Engineer: What surface does this nanobody cover?

Analyst: A mostly helical patch, mixing hydrophobic and charged side chains, on a carrier domain-containing protein from a Planctomycetota bacterium. All structures and outcomes here are computed predictions, and real binding may differ.

Engineer: The target sequence is: MSQAIPDVVYAALAAQLGIPAADLVRRQDDGLDRLGLDSHGLMRVLLDVERALGLPSLDLDDAALESPATLVAGVAAVARGP

The starting nanobody is: QVQLQESGGGLVQAGGSLRLSCAASGSTISVLDVGWYRQAPGKQRELVAHSDNGGSTTYADSVKGRFTISRDNAKNTVYLQMNSLKPEDTAVYYCNAARHDGSTIRLPYWGQGTQVTVSS

Co-folded model of the target and the binder:
């Protein structure tokens, strides 16, 4: 993996939300739905992150989908493996 | 606990048509955001078509004008009508669904996929 996981996740979120990544970092505890993410945008984010990290899937739970910060943590846990 | 079962795949000649079905159980599709995705060998899974529970639809540029996503609430089934098929449409097609209940984003449920093969 050549990119840091937070950078990958924030770039994917920024692309879907139209919010600069630096602003998303400052708002990392805001709800993803409050930031304007919907189910279509979520799927695009997850597919972009899978592609960027070379993963076949992200085995996340719903708790990972609360905020940018929880999403970063959830992706990092999946990327480390068991 | 939403379960999804795709059907309708098969072998078809270029220029032909297929209709894929995605039968849902465990929830009514009227409360779900639904989509079709595809994965060709050696490629990443990509969006084909998405429909939110409010009826808004989105299509990949490569299929616009050829593919149509639709719902039949009475049959609890989502469809993908595929017209003017091309060999590059060859892939395993997956449907997915996610609950859309207020402000909570949830992981989607996936079907097992159905193979579509378009011969030249």
């Amino acid at each position: 993996m050549s990119q840091a996981i937070p950078d990958v996740v924030y770039a994917a979120l920024a692309a879907q939300l139209g919010i600069p990544a630096a602003d998303l970092v400052r708002r990392q505890d805001d709800g993803l739905d409050r930031l304007g993410l919907d189910s279509h945008g979520l799927m695009r984010v997850l597919l972009d992150v899978e592609r960027a990290l070379g993963l076949p899937s992200l085995d996340l739970d719903d708790a990972a989908l609360e905020s940018p910060a929880t999403l970063v943590a959830g992706v990092a846990a999946v990327a480390r493996g068991p | 606990q939403v379960q999804l079962q795709e059907s309708g795949g098969g072998l078809v000649q270029a220029g032909g048509s297929l209709r894929l079905s995605c039968a849902a159980s465990g929830s009514t599709i009227s409360v779900l955001d639904v989509g079709w995705y595809r994965q060709a060998p050696g490629k990443q899974r990509e969006l084909v078509a998405h429909s939110d529970n409010g009826g808004s639809t989105t299509y990949a540029d490569s299929v616009k004008g050829r593919f149509t996503i639709s719902r039949d609430n009475a049959k609890n089934t989502v469809y993908l009508q595929m017209n003017s098929l091309k060999p590059e449409d060859t892939a395993v097609y997956y449907c997915n669904a996610a609950r859309h209940d207020g402000s909570t984003i949830r992981l989607p449920y996936w079907g097992q996929g159905t193979q579509v093969t378009v011969s030249s």

The first round makes T58→I in CDR2 and I105→L in CDR3. What happens?

Analyst: The starting design cannot be placed reliably, so its contacts are unknown. The variant is superior by the score and becomes the template, the design that further substitutions build on. I58 rests against target H40, and L105 against target L32, L37, D38 and L65. Better hydrophobic packing probably helps, though either substitution could be responsible.

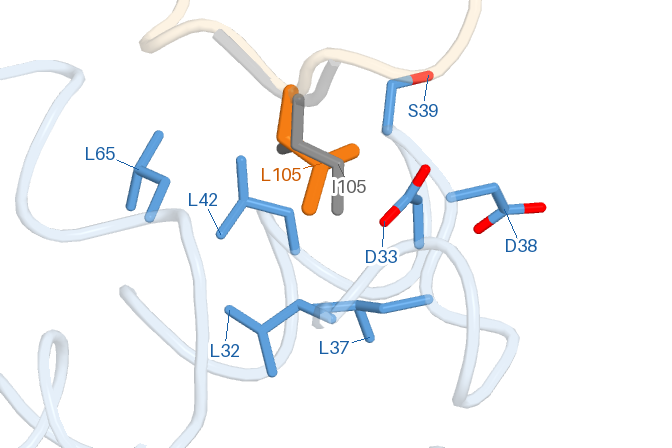
I105→L near target L32, D33, L37, D38, S39, L42 and L65, with the old side chain gray, the new orange and the target blue. Each close-up shows one of several predicted models, with close polar atoms joined by dashes; the text goes by what most predictions agree on, which may be fewer bonds.

Engineer: What about H50→L and I58→S? Both CDR2 residues touch target H40, and H50 hydrogen-bonds to target S39.

Analyst: That pair is inferior by the score, with no dependable placement. Leucine cannot supply the hydrogen bond and serine offers little packing surface, so either loss may matter.

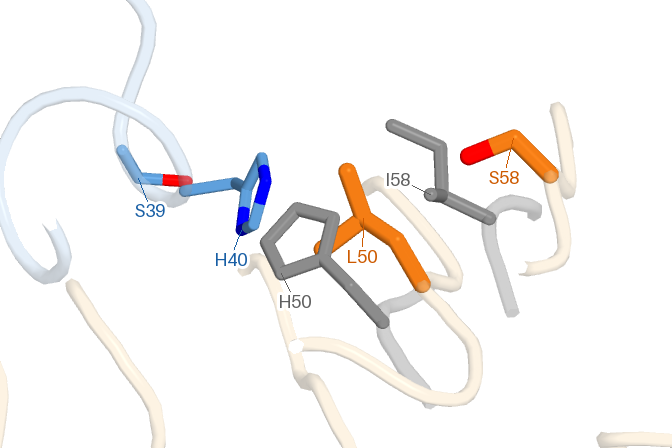
H50→L and I58→S beside target S39 and H40.

Engineer: The binder's D33, in CDR1, also hydrogen-bonds to target S39, while its L107, in CDR3, contacts target L60, D61 and L65. How do D33→L and L107→F fare?

Analyst: They are far inferior by the score, and the pose becomes uncertain. Plausibly S39 loses a polar partner, the phenyl ring crowds its neighbors, or both.

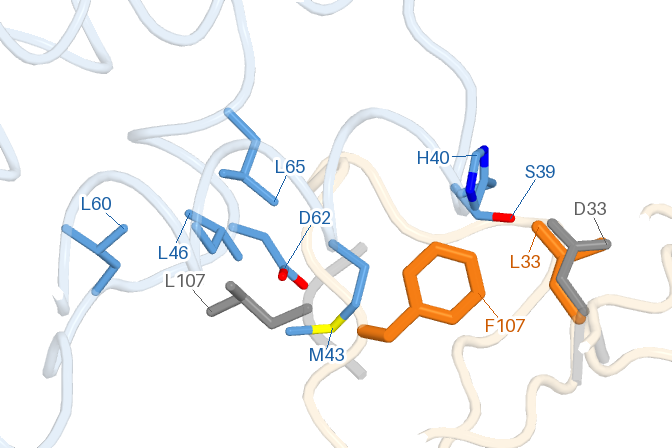
L107→F and D33→L overlaid on the template's pose, near target S39, M43, L60, D62 and L65.

Engineer: Suppose binder D33→G comes with S103→N? In CDR3, S103 hydrogen-bonds to the target's own D33.

Analyst: By the score, this is inferior. No clear pose emerges. Glycine removes the side chain that meets target S39, a possible cause, but this round cannot separate the substitutions.

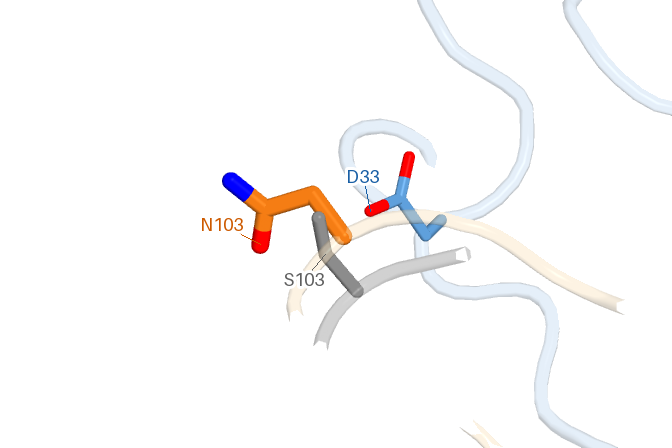
S103→N beside target D33.

Engineer: And L105→N with R106→N? L105 lies among target leucines, and R106 forms a salt bridge with target D62.

Analyst: The result is far inferior by the score and cannot be placed confidently. Small neutral amides would give up both hydrophobic packing and a charge pair, which may explain it.

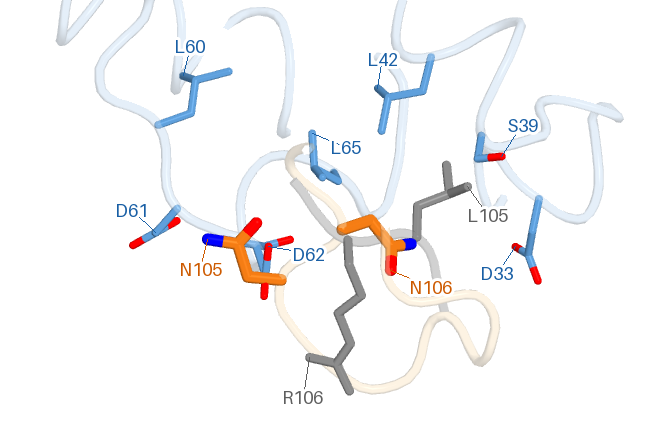
L105→N and R106→N overlaid on the template's pose, near target S39, L42, D62 and L65.

Engineer: Besides its packing, binder L107 has a backbone hydrogen bond to target D62, and P108 leans on target M43. What do L107→I and P108→W do?

Analyst: They leave the design far inferior by the score, without a trustworthy pose. Branching near the backbone, or a bulky ring replacing rigid proline, could distort this stretch of CDR3.

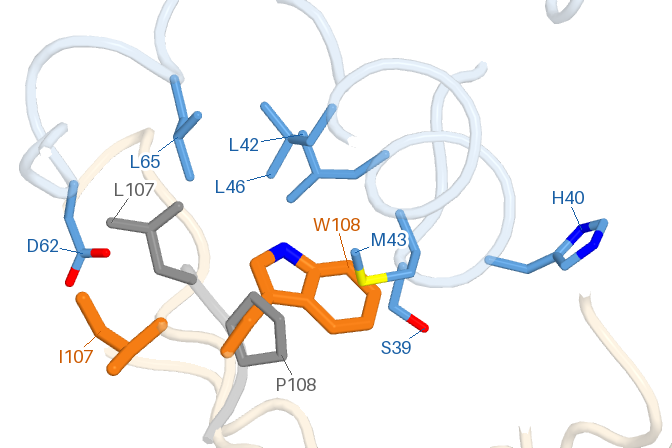
L107→I and P108→W overlaid on the template's pose, near target L42, M43, L46, D62 and L65.

Engineer: What if I58→N and S103→N alter the contacts with target H40 and D33?

Analyst: The score is about level, so the template stays. Both asparagines still touch those partners, although the hydrogen bond at 103 disappears, as does one from binder Q44 to target R51. Since N103 seems tolerable here, binder D33→G is the likelier cause of the earlier setback.

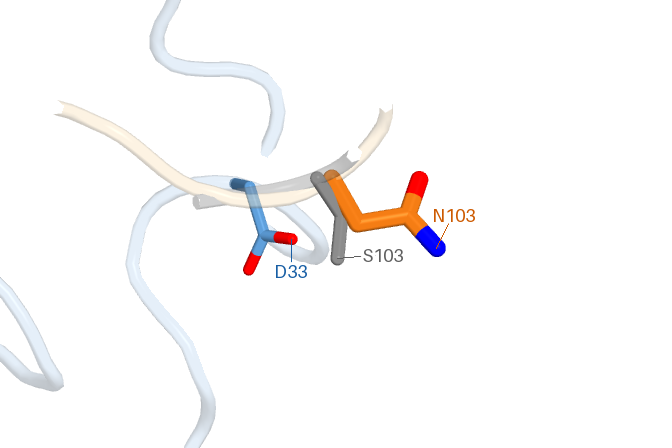
S103→N next to target D33.

Engineer: In CDR3, A98 has no consistent contact, while L107 touches target L60, D61 and L65. What comes of A98→I with L107→A?

Analyst: A design far superior by the score, which becomes the template. I98 reaches target S39 and M43. A107 keeps the D61 contact and the backbone bond to D62, against which binder R106 now packs too. Binder L47 loses target H40, and L105 loses target L65. Isoleucine may fill a gap beside the methionine while alanine eases crowding, but neither effect is isolated.

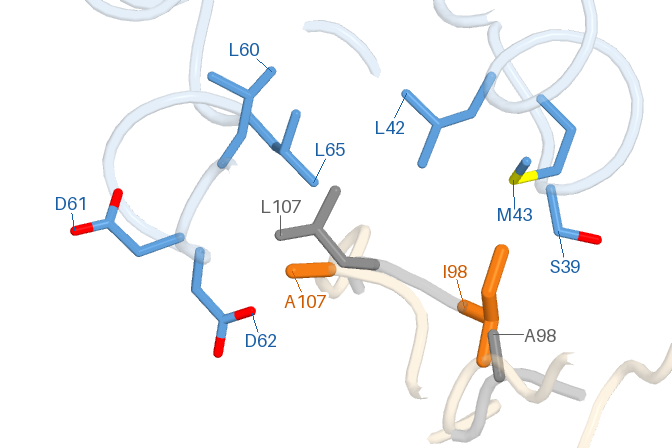
L107→A and A98→I among target S39, L42, M43, L60, D61, D62 and L65.

Engineer: How about binder D33→M and R106→I, replacing the hydrogen-bond partner of target S39 and the salt-bridge partner of target D62?

Analyst: Far inferior by the score, and the placement is unreliable. Hydrophobic side chains probably make poor partners for one or both of those polar groups.

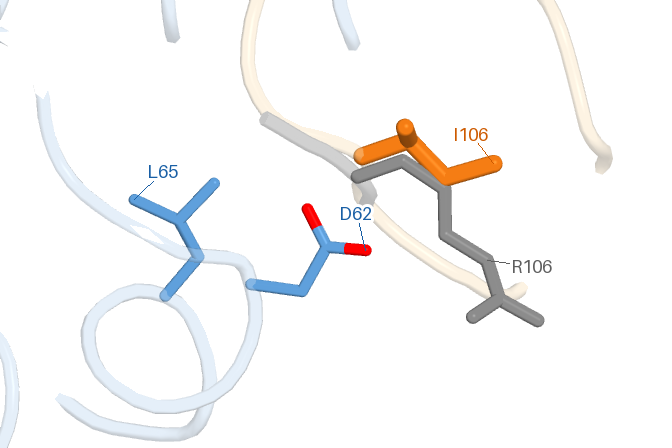
R106→I near target D62 and L65.

Engineer: Binder N96 only grazes target M43. What if N96→D accompanies R106→K, at that same salt bridge?

Analyst: This too is far inferior by the score. K106 touches target D62 without the bridge, D96 still grazes M43, and binder L105 gains target L42. The cost may come from the lost charge pair or from partly burying a carboxylate near methionine.

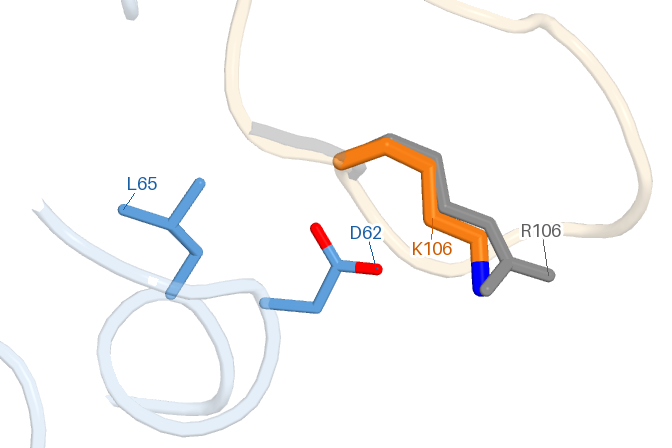
R106→K near target D62 and L65.

Engineer: Then D101→Y and R106→G? In CDR3, D101 has no steady partner, and R106 pairs with target D62.

Analyst: The variant is far superior by the score and takes over as template. Y101 packs against target D62 and hydrogen-bonds to it, while G106 merely brushes target L42, D62 and L65. Binder L105 trades target L37 for S39 and L42. Tyrosine seems to assume arginine's role, and glycine may let the loop settle. Removing an aspartate near an acidic surface could also help. In this combination, the salt bridge is dispensable.

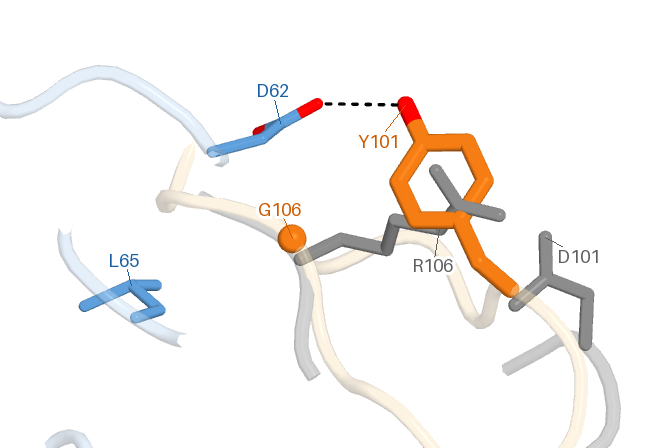
R106→G and D101→Y beside target D62 and L65.

Engineer: I58→T and L105→I restore the starting residues. I58 now touches target H40, and L105 target D38, S39 and L42. Does reverting matter?

Analyst: The reversion is inferior by the score. Both positions keep their partners, and binder S103 loses its packing against target D33. The contacts explain little here, though side-chain shape may matter.

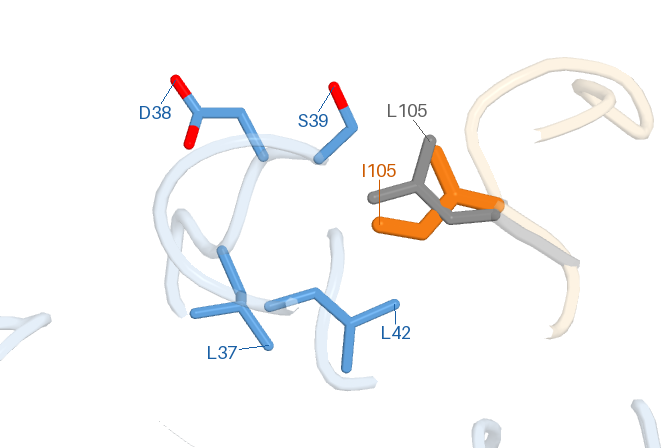
L105→I among target L37, D38, S39 and L42.

Engineer: And I58→V with S103→N, again opposite target H40 and D33?

Analyst: They roughly tie with the template by the score, and it is retained. Both contacts persist, minus the hydrogen bond at 103, suggesting that this bond contributes little.

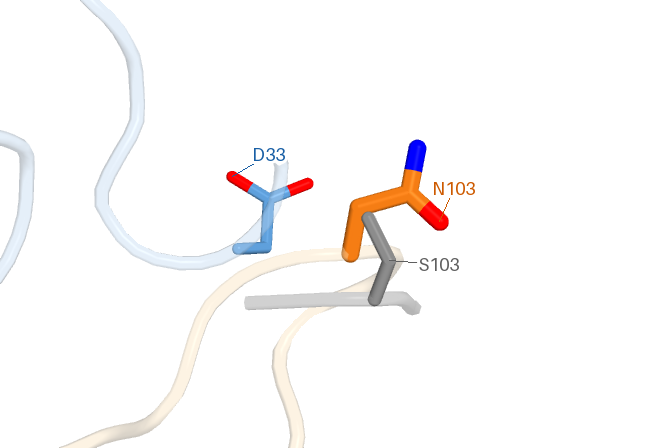
S103→N facing target D33.

Engineer: What follows from H50→S and S103→Y? Binder H50 spans target S39 and H40, and S103 bonds to target D33.

Analyst: An inferior design by the score. S50 loses S39 and scarcely reaches H40, while Y103 touches D33 without a hydrogen bond. Serine is probably too short to replace histidine, though tyrosine may share the blame.

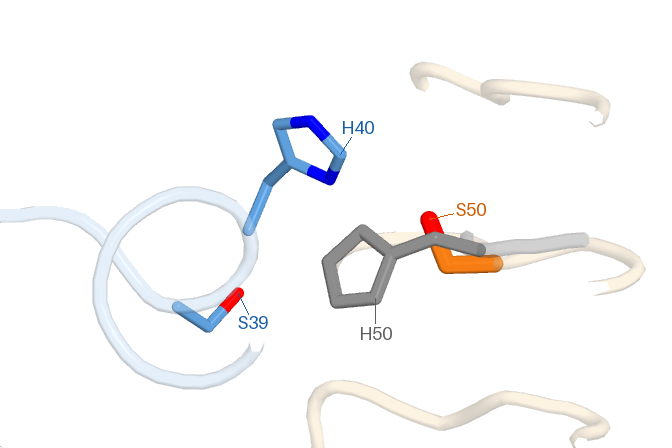
H50→S beside target S39 and H40.

Engineer: Binder P108 now sits against target M43 and L46. How does P108→N do alongside S103→G, at the target D33 contact?

Analyst: By the score it is far inferior, and no convincing pose remains. Losing proline's hydrophobic ring while adding a glycine could both weaken packing and loosen CDR3.

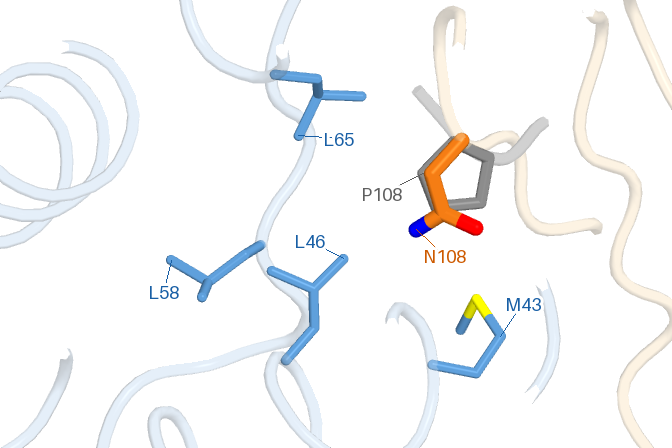
P108→N near target M43, L46, L58 and L65.

Engineer: Consider N96→W and S103→R, where the old residues skim target M43 and hydrogen-bond to target D33.

Analyst: That combination proves inferior by the score. W96 packs against M43, and R103 touches D33 without a salt bridge. Binder L47 gains target M43 and R44, but binder Y37 loses M43. Binder H50 gains a hydrogen bond to the backbone of target H40 while losing its packing on S39. The added bulk seems to shift existing contacts, so new ones need not be a net gain.

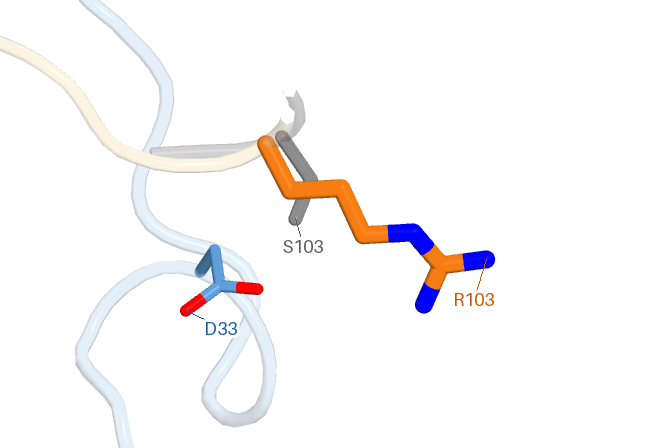
S103→R beside target D33.

Engineer: What about I58→G and S103→D, at the contacts with target H40 and D33?

Analyst: They come out far inferior by the score. G58 has no stable contact, D103 hardly meets target D33, and binder H50 loses its hold on target S39. Glycine may unsettle CDR2, and the two aspartates may repel each other.

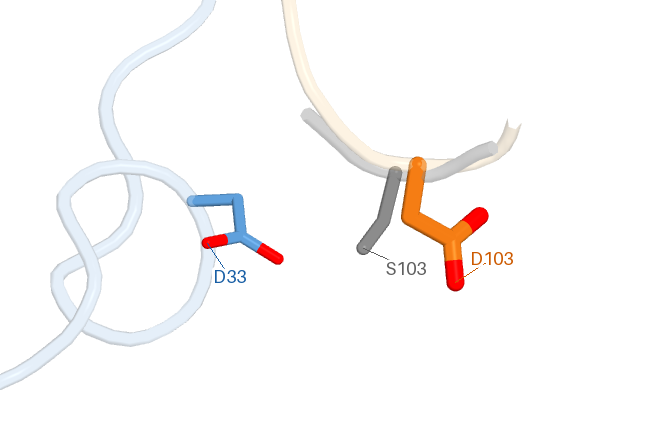
S103→D beside target D33.

Engineer: And T104→L with G106→D? Binder T104 lightly touches target D33, as G106 does target L42, D62 and L65.

Analyst: This round is far inferior by the score. L104 packs against target D33, but D106 presses its negative charge close to target D62, and binder Y101 loses both its hydrogen bond and its packing there. Repulsion and the displaced tyrosine are the likeliest causes, though leucine's share is unknown.

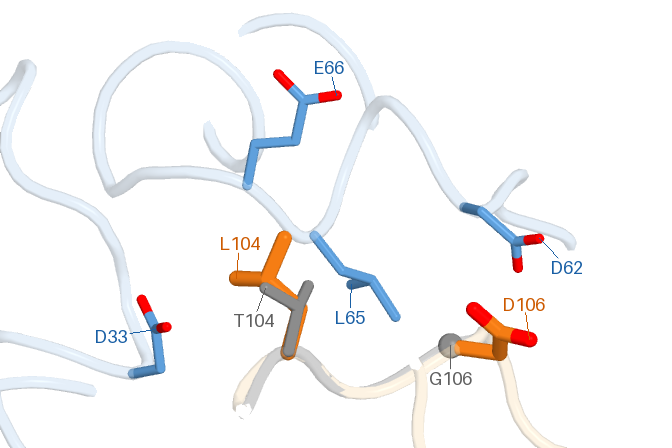
G106→D and T104→L near target D33, D62, L65 and E66.

Engineer: Which design is best overall?

Analyst: The template from round eleven, carrying T58→I, A98→I, D101→Y, I105→L, R106→G and L107→A. It is far superior to the start by the score, with a confidently predicted interface. Its sequence is: QVQLQESGGGLVQAGGSLRLSCAASGSTISVLDVGWYRQAPGKQRELVAHSDNGGSTIYADSVKGRFTISRDNAKNTVYLQMNSLKPEDTAVYYCNAIRHYGSTLGAPYWGQGTQVTVSS

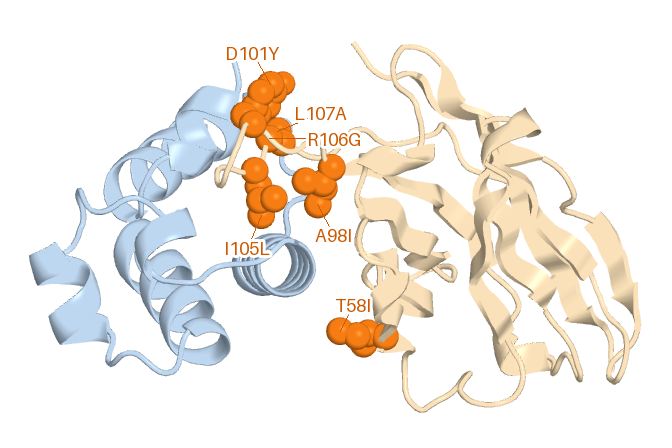
The whole final complex, with the target pale blue, the binder pale orange and side chains that differ from the start as orange spheres.

Engineer: So what does this target want from a binder?

Analyst: The predictions favor hydrophobic cover over target L42, M43 and L46, supplied by binder I98, L105 and P108 with framework Y37 and W110. They favor hydrogen-bonding partners for target S39, namely binder D33 and H50, and a medium-sized side chain at 58 against target H40. Target D62 is best served by tyrosine at 101, together with small residues at 106 and 107 and the backbone bond from 107. Binder R45 adds a salt bridge to target E50, though no round tests it, and position 103 accepts serine or asparagine.

Because substitutions come in pairs, individual blame remains an inference. Still, the predictions disfavor removing the polar partners of target S39, replacing binder P108, putting glycine at 58, adding large rings at 96 or 107, and placing acidic side chains opposite target D33 or D62.